Nanobody edits against a putative pre-16S rRNA nuclease

Target, a bacterial putative pre-16S rRNA nuclease: MGILAIDFGLKRIGIAGSDDLGIASHPVKLLFNDSKEEYFDDILSIIGEREPDLILVGLPIKDDGRLKIQTDIENFAKKLMKLTSIKVTYWNENFTSKEADEILIKMNVSRKKRKSFQDMLAACLIIDSYLRSQK

Starting nanobody, numbered sequentially rather than by an antibody scheme: QVQLQESGGGLVQAGGSLRLSCAASGSISRRSWMGWYRQAPGKEREFVAAISHNGIILYADSVKGRFTISRDNAKNTVYLQMNSLKPEDTAVYYCAVINIGPDEPNYWGQGTQVTVSS

The predicted pose of the binder on its target:
């Protein structure tokens, strides 16, 4: 079972994939989020190459209101659903984004470099979180 | 308690290659990362590369495309293949086990010298 995870951010989009056994996750690509939405071409190419069975889109969940990024993520996911036949599902990333930050802090990565790693690592942790939930 | 032993350092000419190894004695967590850091004379220790138990890999921008990290979980060993070496890669290279728990210490090796001559 192949899984693709997308951490859609306002500036960058982190892409991660599972191995063929559905046991581990790895970074696939970091894309720039621009107004031309050229990242859809890259994402569709990745989908074609990897042929995932499931696409996870990270979505932060907040009980006390909607975050502005949630609307952007939902619009992205709805458009992606129209462009592919692969199942697209939201996955809670509240812990994965925080977990990514904690890992990078423990690694003593500079604050500037931390931002460049965070999106791909968060995407990997989305897959790891999903796989842990299925055991 | 974890002890780390680096090997594979040495003197090499610019453009050359070295392969570093680091074996961990003792038990390490499936959630720990293994990685490499380096420290040149008069500079702070800097991150080079790290790999999780499940194969998530991070590289510093300065080594991306030239260095390859890998891990053998059965041997608790991490490797760093260093290609296209430059004089600015000269440093003491430290192996690390990076524990994610808030009060869990990281473990460090004693370091191995890598010297790249022009």
């Amino acid at each position: 079972m192949g899984i693709l995870a997308i951490d859609f951010g306002l500036k960058r989009i982190g892409i991660a994939g599972s191995d063929d056994l559905g046991i581990a996750s790895h970074p696939v690509k970091l894309l720039f989020n621009d107004s031309k939405e050229e990242y859809f071409d890259d994402i569709l190419s990745i989908i074609g190459e990897r042929e995932p069975d499931l696409i996870l889109v990270g979505l932060p969940i907040k009980d006390d209101g909607r975050l502005k990024i949630q609307t952007d993520i939902e619009n992205f996911a709805k458009k992606l659903m129209k462009l592919t036949s692969i199942k697209v599902t939201y996955w809670n990333e509240n812990f994965t984004s925080k977990e990514a930050d904690e890992i990078l802090i423990k690694m003593n990565v500079s604050r500037k470099k931390r931002k460049s790693f965070q999106d791909m690592l968060a995407a990997c942790l989305i897959i790891d979180s999903y796989l842990r939930s299925q055991k | 308690q974890v002890q780390l032993q680096e090997s594979g350092g040495g003197l090499v000419q610019a453009g050359g290659s070295l392969r570093l190894s680091c074996a961990a004695s003792g038990s390490i967590s499936r959630r720990s990362w293994m990685g490499w850091y380096r420290q040149a004379p008069g500079k702070e220790r800097e991150f080079v590369a790290a790999i999780s138990h499940n194969g998530i890999i991070l590289y510093a921008d300065s080594v991306k495309g030239r260095f390859t990290i890998s891990r053998d979980n059965a041997k608790n060993t991490v490797y760093l293949q260093m290609n296209s070496l430059k004089p600015e890669d000269t440093a003491v290279y430290y192996c690390a086990v990076i524990n994610i728990g808030p009060d869990e210490p990281n473990y460090w090796g004693q370091g191995t010298q890598v010297t790249v001559s022009s």

All structures and outcomes below are a structural model's predictions, plausible but not verified by measurement.

1. G55L changed a CDR2 glycine that only grazed target S25. Against the starting design, the mutant won on predicted affinity and became the parent, the best design so far and the base for further edits. L55 lay against target A24 and formed a backbone-to-backbone hydrogen bond with target S25. Binder N54 gained a hydrogen bond to target D128, and both N54 and binder I56 now packed against that aspartate. Packing was lost between binder Y37 and target M107, and between I56 and target L121. The leucine probably helped seat CDR2 along the target strand, outweighing those losses.

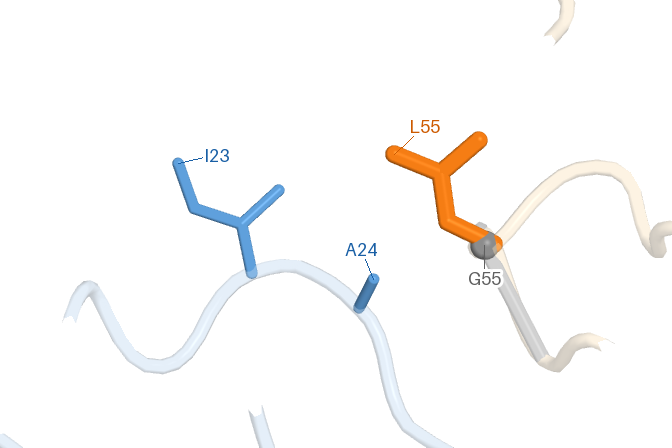
G55L near target I23 and A24, with the old binder laid onto the new pose, the old side chain gray, the new one orange and target residues blue. Here and below, any dashes link polar atoms that lie close in one sampled model; only those that persist from model to model count as bonds in the text.

2. A50L enlarged a CDR2 alanine that rested on target M107. The edit was predicted to leave the nanobody binding less tightly than the parent. L50 still touched M107 and found no other partner, so the site may have had little room for more than a methyl group.

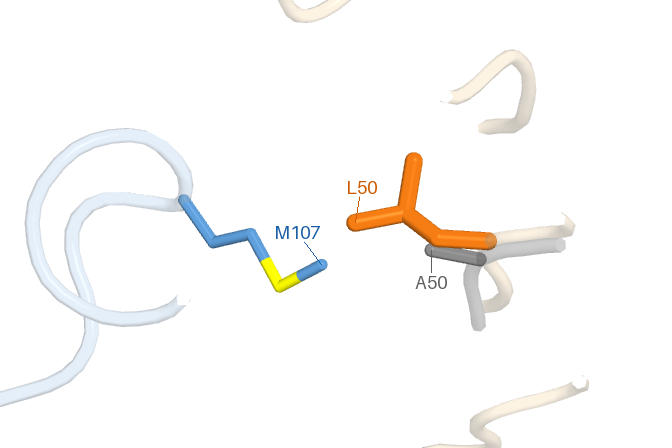
A50L beside target M107.

3. I57V shortened a CDR2 residue whose backbone was hydrogen-bonded to that of target S25. Due to I57V, the modelled interaction was undermined. V57 kept the bond and even added a contact with target H26, so the contacts did not explain the loss.

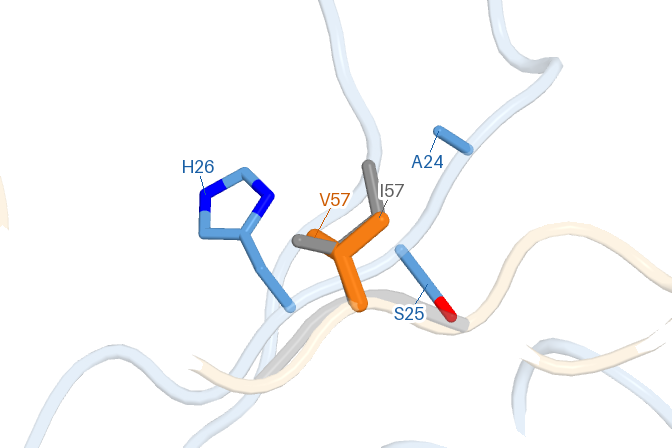
I57V with target A24, S25 and H26.

4. I57L+N106R paired a CDR2 edit with one in CDR3. Binder I57 shared a backbone hydrogen bond with target S25, and binder N106 bonded to the backbone of target K106. In terms of predicted binding, the pair made the mutant superior to the parent, and both edits were carried forward. L57 and R106 retained those bonds, while binder N99 lost its backbone hydrogen bond to target K106. The contacts offered no clear reason for the gain, and this mutant could not assign it to either edit.

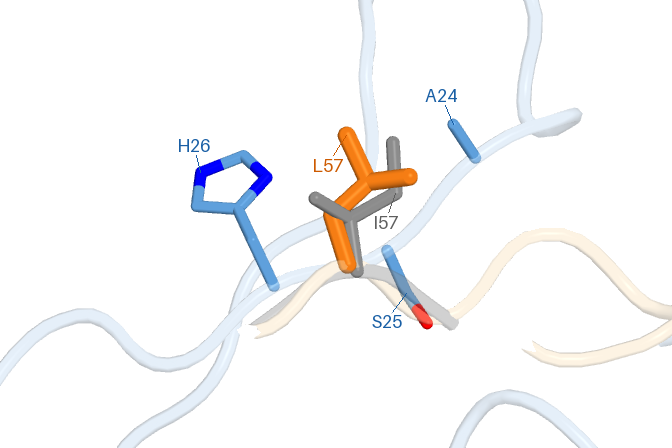
I57L with target A24, S25 and H26.

5. N54G+L55V altered neighbouring CDR2 residues. N54 touched and hydrogen-bonded to target D128, while L55 rested on target A24 and paired with the backbone of target S25. The result was a large predicted affinity loss. G54 only brushed target I23 and D128, and V55 kept both earlier partners while adding I23. A valine, branched close to the backbone, may have suited this loop poorly, at least next to glycine, but this mutant alone could not separate the edits.

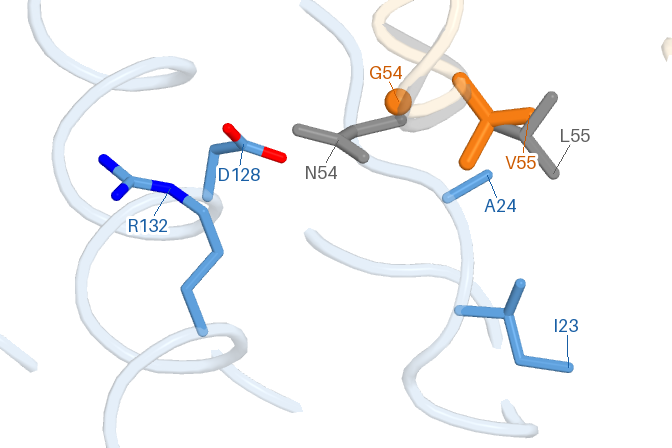
N54G+L55V with target I23, A24, D128 and R132.

6. E104L replaced a CDR3 glutamate that formed a backbone hydrogen bond with target K106. Against the parent, the mutant roughly tied on predicted affinity, and the edit was not kept. The new leucine made the same bond. A main-chain contact can survive a change of side chain, which may explain why removing the charge mattered so little.

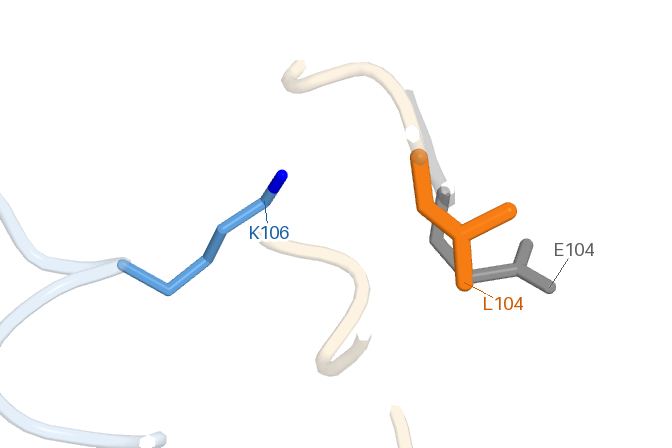
E104L beside target K106.

7. L58V trimmed a CDR2 leucine nestled among target P27, M107 and L121. In the model, the edit left the nanobody binding far less tightly than the parent. V58 retained only a glancing contact with L121. Valine was probably too short to reach across this hydrophobic patch.

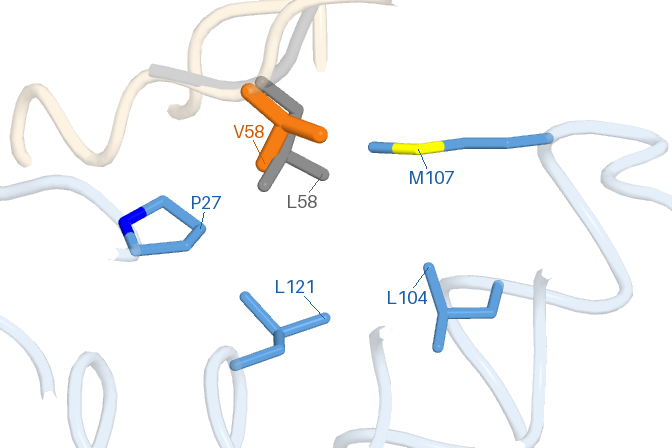
L58V with target P27, L104, M107 and L121.

8. A50L was tried again, now on the parent carrying G55L+I57L+N106R, where binder A50 still rested on target M107. Due to the edit, the predicted interaction was weakened. L50 again packed against M107 alone. The same result in two backgrounds supported the idea that this position suits a small side chain.

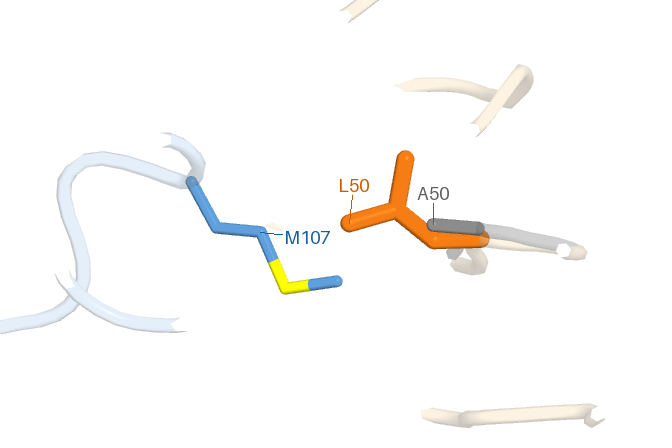
A50L next to target M107.

9. L58F put an aromatic ring in place of the CDR2 leucine that contacted target P27, M107 and L121. For binding the target, the mutant was expected to be inferior to the parent. F58 kept P27 and M107 and reached target L104 and F117, but lost L121. Together with L58V, this suggested that the patch favoured leucine's length and shape over either a shorter chain or a broad, rigid ring.

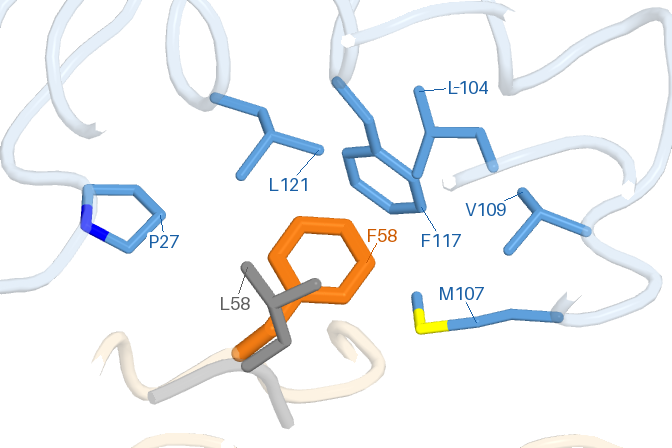
L58F with target P27, L104, M107, V109, F117 and L121.

10. L57I+L58F combined that phenylalanine with a return to the original isoleucine at binder position 57. In the parent, L57 paired with the backbone of target S25, and L58 lay against target P27, M107 and L121. The double edit led to a large loss of computed affinity. I57 held the backbone bond, while F58 touched target P27, L104 and M107, without packing against L121 or F117. The drop exceeded that of L58F alone, suggesting that leucine was preferable at 57, at least beside F58.

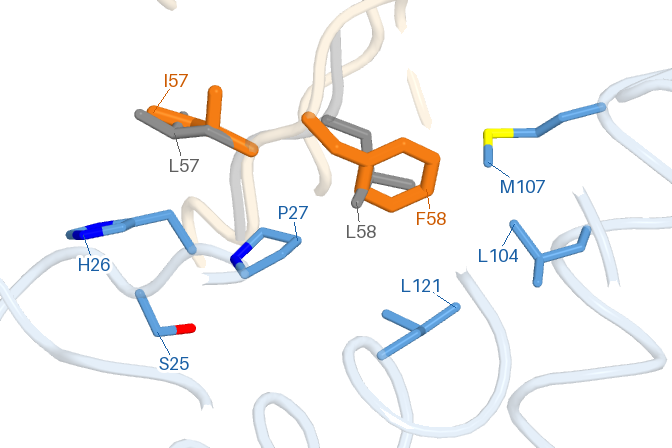
L57I+L58F with target S25, H26, P27, L104, M107 and L121.

11. I100W enlarged a CDR3 isoleucine that sat against target E102, I103 and K106. Against the parent, the mutant lost heavily on predicted affinity. The model could not place it on the target with confidence, so no new contacts could be trusted. The indole may have been too bulky to fit against this helix, though that remained a guess.

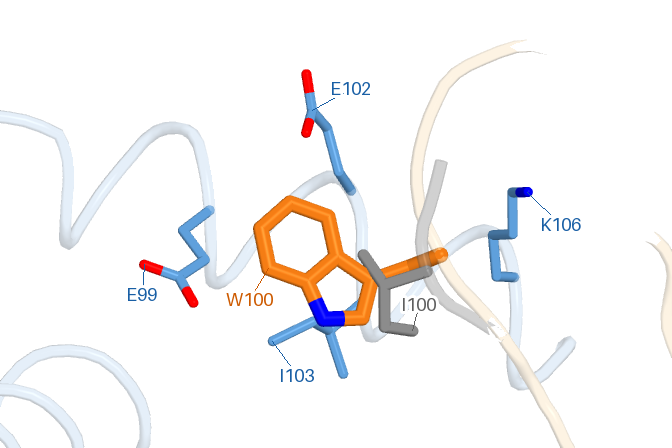
I100W with target E99, E102, I103 and K106.

12. N54P replaced the CDR2 asparagine that touched and hydrogen-bonded to target D128. The edit was predicted to leave the nanobody binding much less tightly than the parent. P54 stayed against D128 without the hydrogen bond, and binder W33 in CDR1 lost its contact with target L121. Proline restricts backbone angles, so a likely cause was a loop less able to adopt its bound shape.

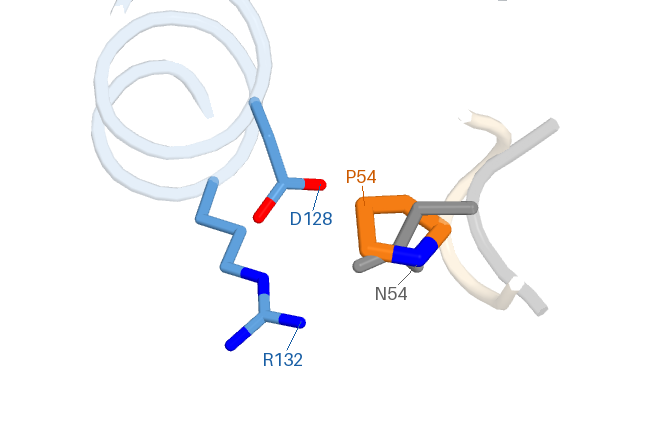
N54P with target D128 and R132.

13. I56V removed one carbon from a CDR2 side chain lying on target C124 and D128. Due to I56V, the computed interaction was undermined. V56 kept both partners, so no lost contact accounted for the result. The smaller side chain may simply have filled the space against the helix less completely.

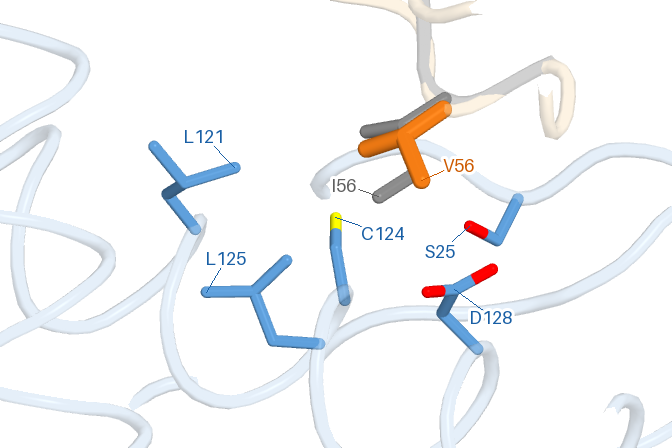
I56V with target S25, L121, C124, L125 and D128.

14. L57P changed the CDR2 leucine whose main chain was hydrogen-bonded to that of target S25. In terms of modelled binding, it made the mutant far inferior to the parent. P57 touched target H26 and P27, but the bond to S25 was gone. Binder L55 also lost its own S25 bond and its contact with target A24, and binder I56 came away from target D128. Proline has no amide hydrogen to donate and fits strands poorly, so it probably disrupted the pairing along this whole stretch.

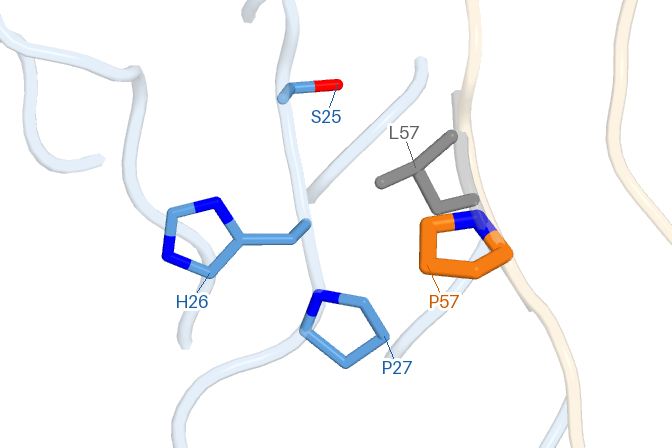
L57P with target S25, H26 and P27.

15. G101R introduced a long, positively charged side chain at a CDR3 glycine that only skimmed target E102 and K106. The outcome was a large predicted affinity loss. R101 scarcely reached K106 and formed no salt bridge with E102, although binder F47 gained a contact with target F117. The contacts did not explain so large a drop. The loop may have needed glycine's flexibility, or the charge may have been unwelcome near the lysine.

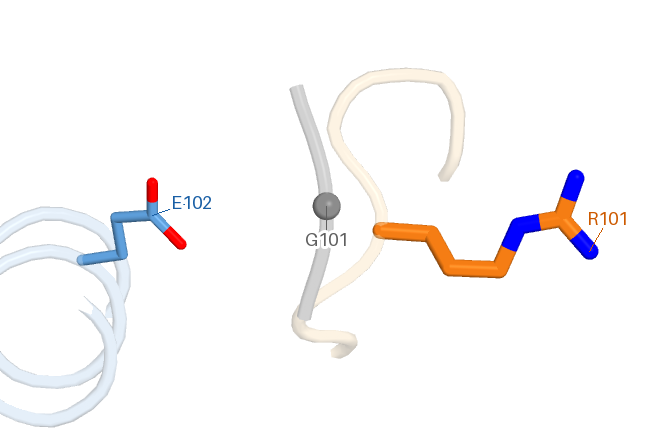
G101R beside target E102.

16. N54G, this time alone, removed the CDR2 side chain that packed against and hydrogen-bonded to target D128. Against the parent, the mutant won on predicted affinity, and the edit was kept. G54 only grazed target I23, D128 and R132, but binder I56 now reached target L125, and binder L57 reached target A24. Glycine probably let the loop settle closer, where proline had constrained it. The hydrogen bond thus appeared dispensable, and the loss in mutant 5 pointed to L55V, at least in the presence of G54.

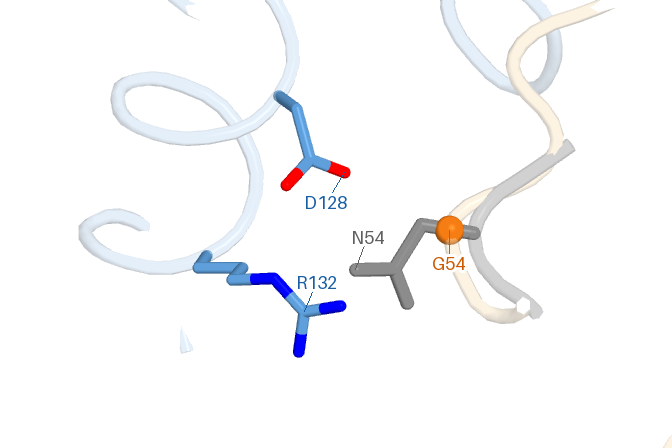
N54G with target D128 and R132.

The best design was mutant 16, which carried N54G+G55L+I57L+N106R and was predicted to bind far better than the starting nanobody.

Final sequence: QVQLQESGGGLVQAGGSLRLSCAASGSISRRSWMGWYRQAPGKEREFVAAISHGLILLYADSVKGRFTISRDNAKNTVYLQMNSLKPEDTAVYYCAVINIGPDEPRYWGQGTQVTVSS

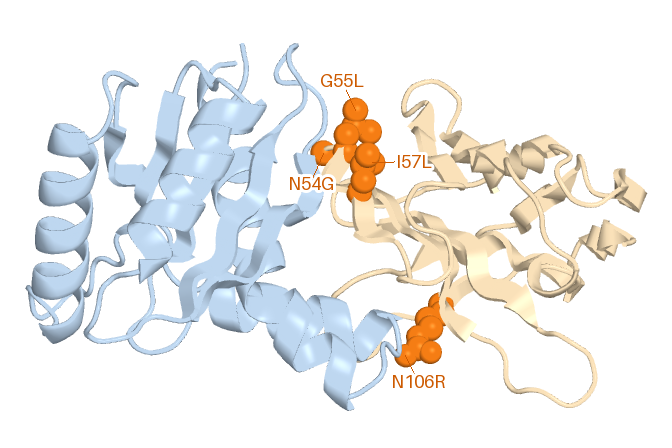
The whole final complex, with the target pale blue, the binder pale orange and side chains that differ from the start as orange spheres.

Overall, the predictions favoured a binder whose CDR2 paired with the backbone of target S25 through positions 55 and 57, with leucines at both covering target A24. They preferred a flexible glycine at binder 54, isoleucine at 56 against target C124, L125 and D128, and leucine at 58 against target P27 and M107. That methionine was central to the modelled interface: binder W33, the small A50 and I98 also packed around it, and binder Y37 bonded to its backbone. CDR3 held target K106 through packing by I98, I100 and R106 and hydrogen bonds from E104 and R106, with leucine tolerated at binder 104. In the framework, F47 touched target V109 and D61 formed a salt bridge with target K113, though neither was tested by an edit.

In the binder, the predictions argued against proline at 54 or 57, valine anywhere from 55 to 58 (at 55, tested only beside G54), and the bulkier replacements A50L, L58F, I100W and G101R. They favoured closely fitted aliphatic side chains and intact backbone pairing over added bulk.